The target is an ATP-dependent zinc protease from Flammeovirgaceae.

Target sequence: MKKVTRKAEKVLIGSTDHVDIPQLHLQDIACKIDTGAETSAIHCHKVKLIEREGQELICFELLDPEHRQYNGKVFTTSNFKERKVKNTSGSAEYRYVITAEVVIFGKAYTTEFTLADRERMKFPILLGKRLLKKNFLVDVSKDNLSFKQKNNHDSEK

Starting minibinder: QDKNKDVRIRPYEEDGRYYLEIKMPDGKERGPIELEYNKDMSPEKILERFKKFYGKRFPKFDEFYDLAKEKLKEFKEKNQ

The predicted pose of the binder on its target:
């Protein structure tokens, strides 16, 4: 008789880390593991909706000019959604949503990111429950577990 | 007067190309909406095209039509 062992092996992750998002040219970018958020978020700057040849595109820069990894690169894409979110004042607002891969413990995870233009974000990346709940167990006493593993591999060659 | 505090209407030129940028009410996270226009278009034609393309996203556009037309006229006079 076949046993069905379907309890997924979840990876232990800390409260914060540094991760890569190659499609957005982000390497070792600081993130918070945000168990209070449903959807992941990326800190953005100068978000704009434009029209080219009858098609809507969004333009945005990642991070803000004061961030160490800010480079002013403009991303333009027609591949986005809009999602209604509740802000801290209790009223609803819309955000653009893109899909990208985030690399954690050497594995790529495809997930949605809302584009957040928020002043003074401590963590430019927030990883939300939609990514976390099927892949990770969170230990709030730890940090940089993926980043430490990455650097240990590099030193071992 | 008061309705101008939450809306920004900005025609501008960059590298010989002309744009009308309007920041939507309550559009903080989404930022402005922008349309490129031909230098020779009248303000009325520019706004007609803006409403045709973006009207669903900016249902209160007609409330700002006269202000936007004024901003376009001022910009055209200044940028001759």
């Amino acid at each position: 008789m076949k046993k069905v062992t379907r309890k997924a092996e979840k990876v232990l992750i800390g409260s914060t880390d540094h991760v890569d998002i190659p499609q957005l040219h982000l390497q070792d970018i600081a993130c918070k593991i945000d168990t209070g958020a449903e959807t992941s978020a990326i800190h953005c700057h100068k978000v704009k909706l434009i029209e080219r040849e009858g098609q809507e595109l969004i333009c945005f820069e990642l991070l803000d000019p004061e961030h160490r990894q800010y480079n002013g690169k403009v991303f333009t894409t027609s591949n986005f959604k809009e999602r209604k979110v509740k802000n801290t004042s209790g009223s609803a607002e819309y955000r653009y949503v893109i899909t990208a891969e985030v690399v954690i413990f050497g594995k790529a995870y495809t997930t949605e990111f809302t584009l957040a233009d928020r002043e003074r974000m401590k963590f430019p990346i927030l990883l939300g429950k939609r990514l976390l709940k099927k892949n990770f167990l969170v230990d709030v006493s730890k940090d940089n577990l993926s980043f430490k593993q990455k650097n240990n591999h590099d030193s071992e060659k | 007067q008061d309705k101008n505090k939450d809306v920004r209407i900005r025609p501008y030129e960059e590298d010989g190309r002309y744009y009308l940028e309007i920041k939507m009410p309550d559009g903080k996270e989404r930022g402005p909406i922008e349309l490129e226009y031909n230098k020779d278009m009248s303000p009325e034609k520019i706004l007609e095209r803006f409403k045709k393309f973006y009207g669903k996203r900016f249902p209160k556009f007609d409330e700002f039509y006269d202000l936007a037309k004024e901003k376009l006229k001022e910009f055209k006079e200044k940028n001759q």

All structures and outcomes here are computed predictions, untested by experiment.

## Candidate 1: E21W/I33M

E21W/I33M ranks lower than the starting design, our first reference. On the binder's second strand, Glu21 forms a salt bridge with target Lys48, whereas tryptophan finds no stable partner. Loop residue 33 contacts target Leu49 either way. The binder shifts, and the two effects cannot be separated.

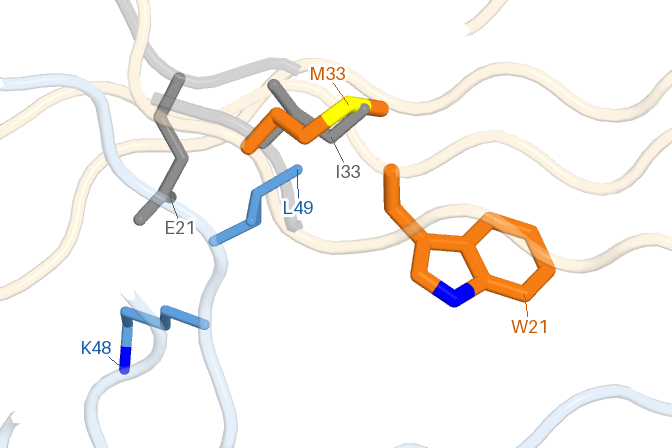
E21W/I33M beside target Lys48 and Leu49, with old side chains gray, new ones orange and target residues blue. In every panel, a dashed line is a polar contact in that particular model; the text follows the consensus of the predictions, so the two can differ.

## Candidate 2: E29S

With E29S, the design ranks far lower. Glu29, on the binder's third strand, pairs with target Arg95 and hydrogen-bonds to the backbone of target Asp117. Serine yields no reliable binding pose, suggesting that the starting design depends on these contacts.

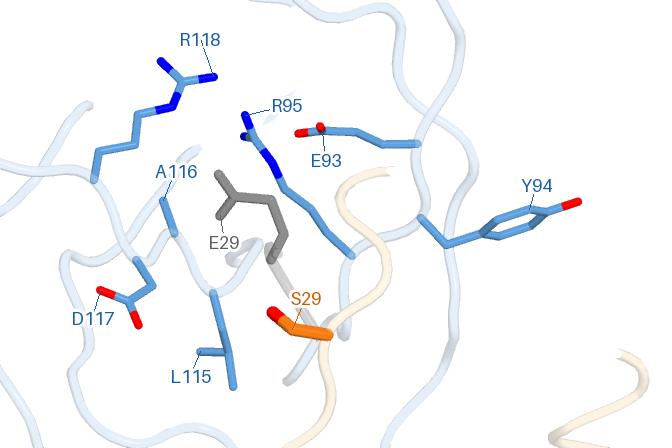
E29S overlaid on the reference pose, near target Glu93, Arg95 and Asp117.

## Candidate 3: Y19D

Y19D ranks far below the reference. The binder's Tyr19 only grazes target Arg52, yet aspartate leaves the docking uncertain. The contacts do not explain this; perhaps the ring supports the binder's own sheet.

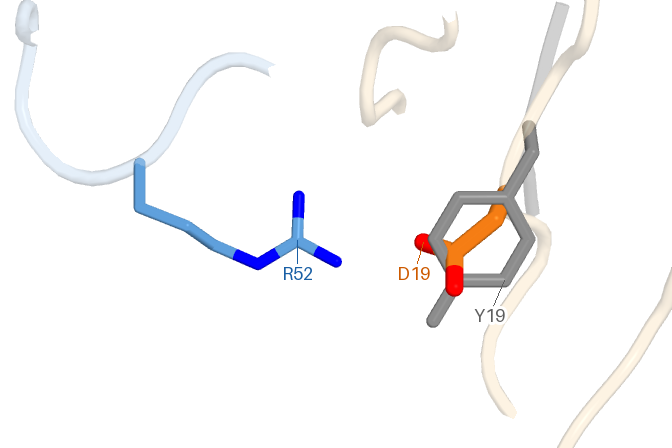
Y19D superimposed on the reference pose, beside target Arg52.

## Candidate 4: L35I/Y54W

L35I/Y54W ranks higher and becomes the reference. In the binder's helix, Tyr54 touches target Leu49 and hydrogen-bonds to the Glu51 backbone. Tryptophan gives up that bond but spreads across target Leu49, Ile50, Glu51 and Glu56. Loop residue Ile35 also meets target Glu51 more fully than leucine does. Broader packing plausibly helps, though neither mutation can be credited alone.

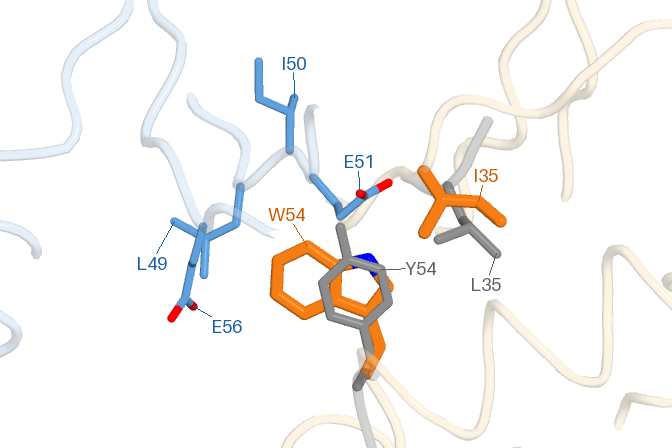
L35I/Y54W against target Leu49, Ile50, Glu51 and Glu56.

## Candidate 5: P32D

The P32D candidate ranks far lower. The binder's loop keeps its backbone hydrogen bond to target Leu49, but loses the proline ring resting against target Lys48. Aspartate forms no salt bridge in exchange. Proline's packing and rigidity probably matter more here than an opposite charge.

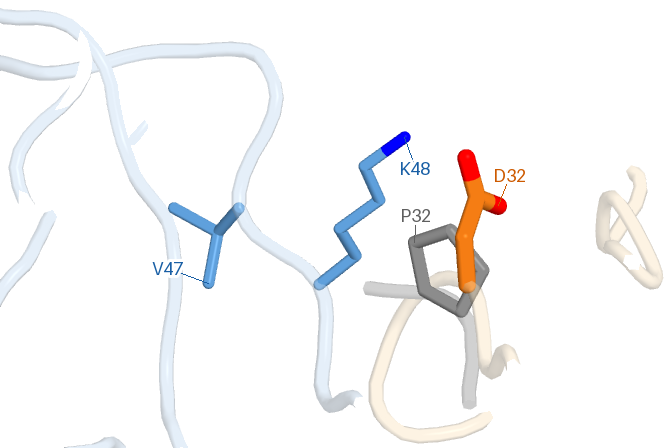
P32D near target Val47 and Lys48.

## Candidate 6: F53N

F53N drops the design far lower in rank. The binder's helical Phe53 lies across target Glu51, Gly54 and Glu56, while asparagine only brushes Glu51 and the pose moves. Even charged residues offer nonpolar carbons, which a flat ring is likely to cover better than a small amide.

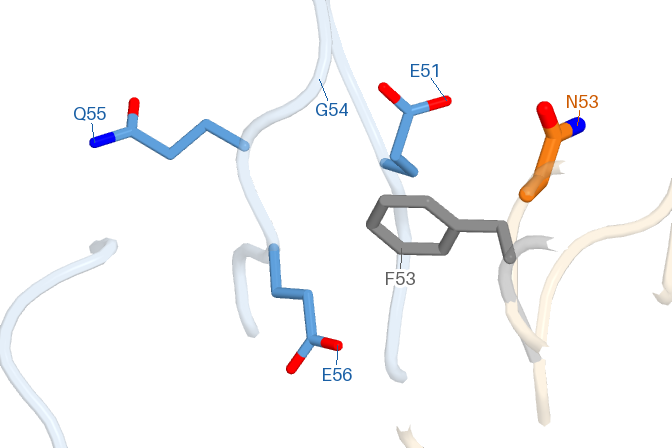
F53N facing target Glu51, Gly54, Gln55 and Glu56.

## Candidate 7: R30Y

A lower rank follows R30Y. From a binder loop, Arg30 makes a salt bridge to target Glu82 and leans on target Tyr94 and Tyr96. Tyrosine keeps no lasting contact as the binder repositions, so arginine's charge and reach seem useful in this reference.

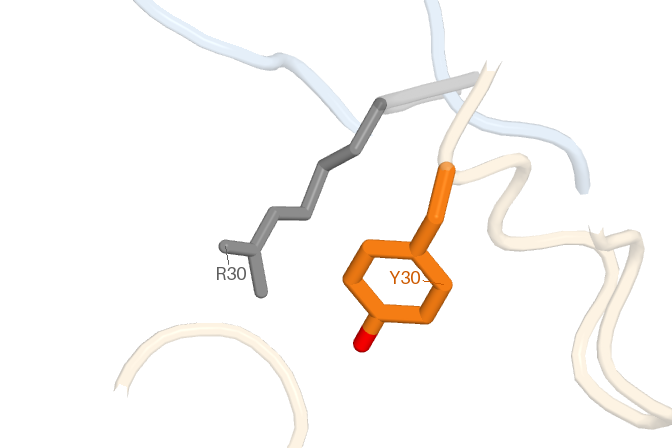
R30Y with the old binder overlaid on the new pose and no target residue close enough to draw.

## Candidate 8: E29Q/F53Y

Together, E29Q/F53Y rank far lower. Neutral glutamine loses the salt bridges that binder Glu29 now makes with target Arg95 and Arg118. Binder Tyr53, despite keeping a ring, scarcely reaches target Glu51 in the altered pose. Either mutation could be responsible.

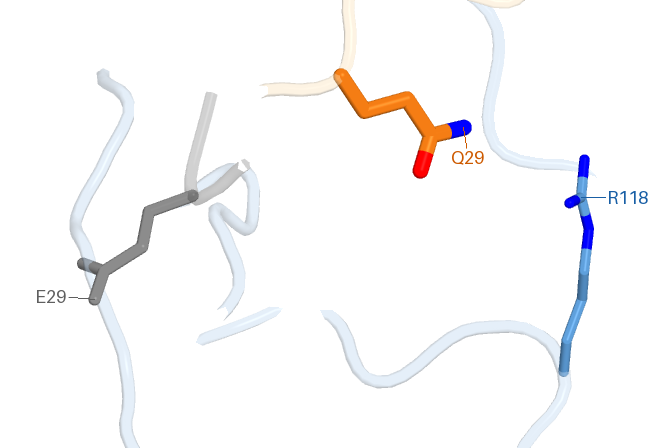
E29Q near target Arg118, with the old binder placed on the new pose.

## Candidate 9: F53E/R57N

F53E/R57N places far lower than the reference, and no dependable pose emerges. In the reference, the binder's helical Arg57 touches target Leu49 and pairs with target Glu56 and Glu82. Removing its charge while replacing the neighboring ring with an acid probably sets the helix against this acidic patch.

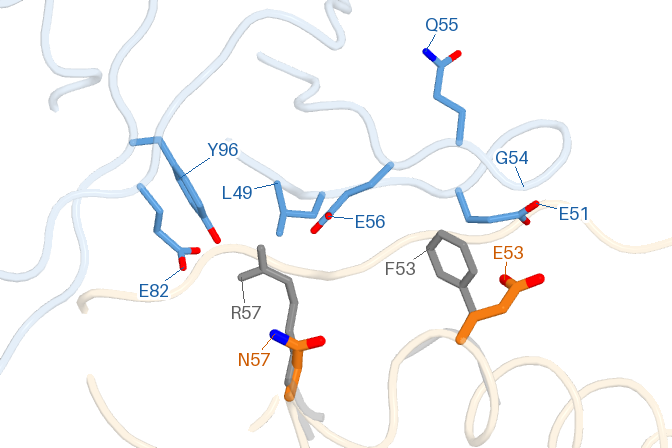
F53E/R57N overlaid on the reference pose, near target Leu49, Glu51, Glu56 and Glu82.

## Candidate 10: W54L/R57Y

The pair W54L/R57Y ranks lower. Binder Leu54 retains target Leu49 and Glu51 but loses Ile50 and Glu56. Binder Tyr57 adds packing against target Phe80 and Tyr96 and hydrogen-bonds to target Glu56, yet sacrifices arginine's salt bridges. The new contacts apparently do not repay the combined losses.

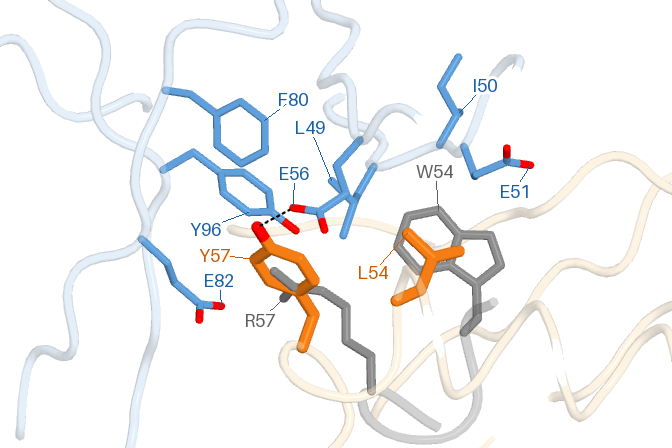
W54L/R57Y among target Leu49, Ile50, Glu56, Phe80, Glu82 and Tyr96.

## Candidate 11: E29S

E29S, now on the L35I/Y54W background, ranks higher and becomes the reference. Binder residue 29 leaves target Arg95 and Arg118, but also escapes the like charge of target Glu93. The pose shifts, bringing binder Glu14 and Asp15 into salt bridges with target Lys48 and Lys46, respectively. The same mutation ranks far lower in candidate 2; perhaps the broader packing around binder Ile35 and Trp54 now makes the glutamate dispensable.

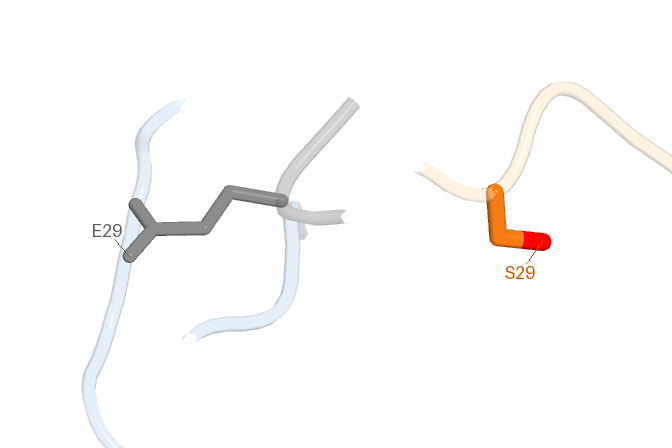
E29S with the old binder superimposed on the new pose and no target residue within drawing range.

## Candidate 12: G27N/F53M

G27N/F53M ranks below the new reference. Binder strand residue 27 loses a faint contact with target Ala92. Binder Met53 still covers target Glu51, Gly54 and Glu56 but misses Gln55, and the binder's Glu14 and Asp15 lose their lysine partners as it moves. A flexible chain may fit less well than a ring, though G27N could contribute.

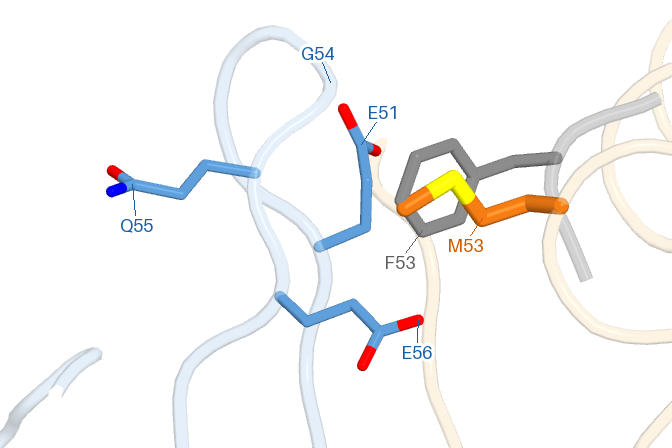
F53M against target Glu51, Gly54, Gln55 and Glu56.

## Candidate 13: E44D/W54Y

With E44D/W54Y, the rank is lower. Binder helix residue 44 has no persistent target contact in either form. Tyr54 regains its hydrogen bond to the target's Glu51 backbone but packs only against Leu49, and the pose changes. Lost coverage is the likelier cause, although E44D is not tested alone.

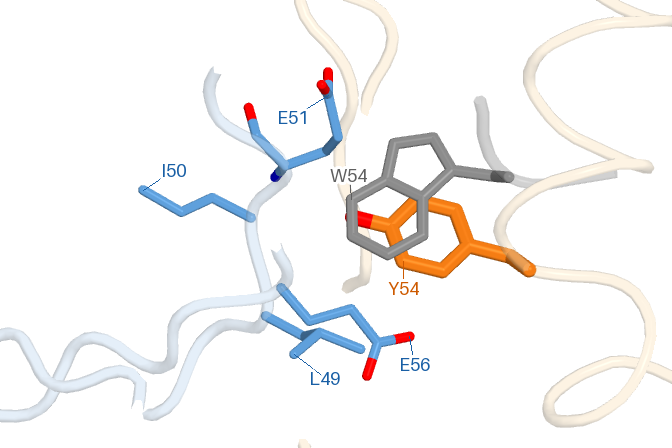
W54Y beside target Leu49, Ile50, Glu51 and Glu56.

## Candidate 14: E34A

E34A lowers the rank. In the binder's loop, alanine preserves contact with target Ile50 and the backbone bond to Leu49, even adding one to Glu51. It cannot keep glutamate's salt bridge to target Arg52, which may help hold the pose, since the binder shifts without it.

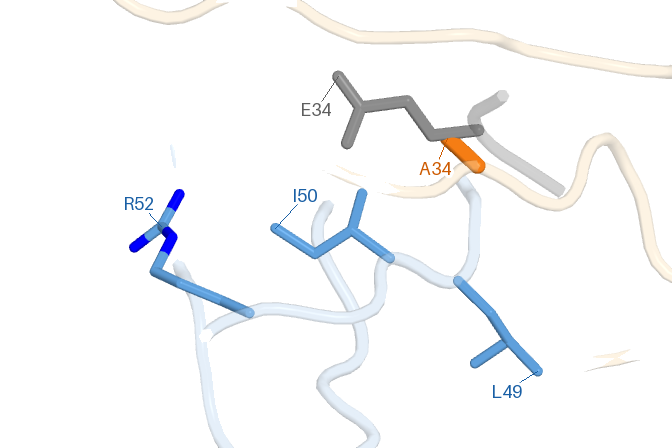
E34A near target Leu49, Ile50 and Arg52.

## Candidate 15: I33V

The conservative mutation I33V ranks lower. Both binder side chains touch target Leu49. Elsewhere, binder Lys56 loses its salt bridge to target Glu56, while binder Arg30 gains one to target Glu82. This exchange offers no clear explanation; valine may simply fill the space less well.

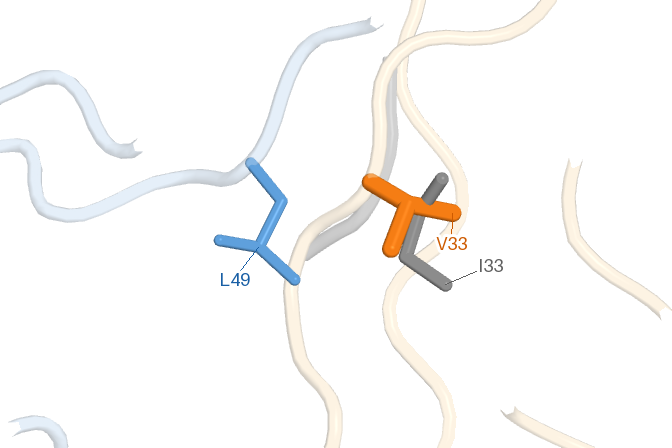
I33V against target Leu49.

## Candidate 16: G55P

G55P ranks far lower. Neither binder residue holds a target contact, but proline lacks the backbone NH that a helix needs. It probably distorts the segment carrying binder Phe53, Trp54 and Arg57, and Phe53 does lose touch with target Gln55.

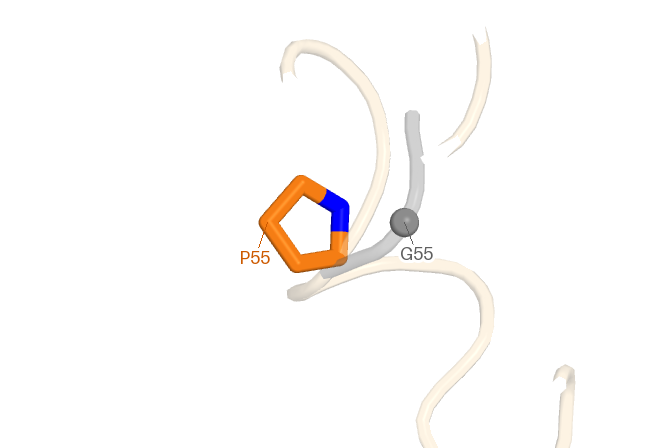
G55P, with no target residue near enough to show.

## What the predictions favor

The best design is candidate 11, carrying E29S/L35I/Y54W. It ranks far higher than the start and has a confidently predicted interface.

Final sequence: QDKNKDVRIRPYEEDGRYYLEIKMPDGKSRGPIEIEYNKDMSPEKILERFKKFWGKRFPKFDEFYDLAKEKLKEFKEKNQ

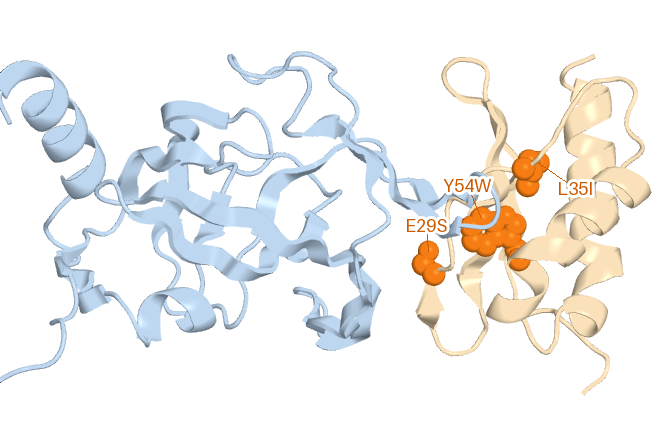
The final complex, with the target pale blue, the binder pale orange and side chains changed from the start as orange spheres.

The predictions favor a binder that grips the target's strand around Leu49. Binder Pro32 and Glu34 hydrogen-bond to its backbone, with Ile33 packed alongside. The binder's helix supplies broad rings: phenylalanine at 53 and, on evidence from paired mutations, tryptophan at 54.

Complementary charges surround this center. Binder Lys56 and Arg57 meet target Glu56, with Arg57 also reaching Glu82. Binder Glu14, Asp15 and Glu34 meet target Lys48, Lys46 and Arg52, respectively.

In the binder, the predictions disfavor aspartate at 19 or 32, smaller side chains at 33, 34 or 53, and proline at helix position 55. Serine at 29 is favored only alongside L35I/Y54W, so judge each mutation in the design that will carry it.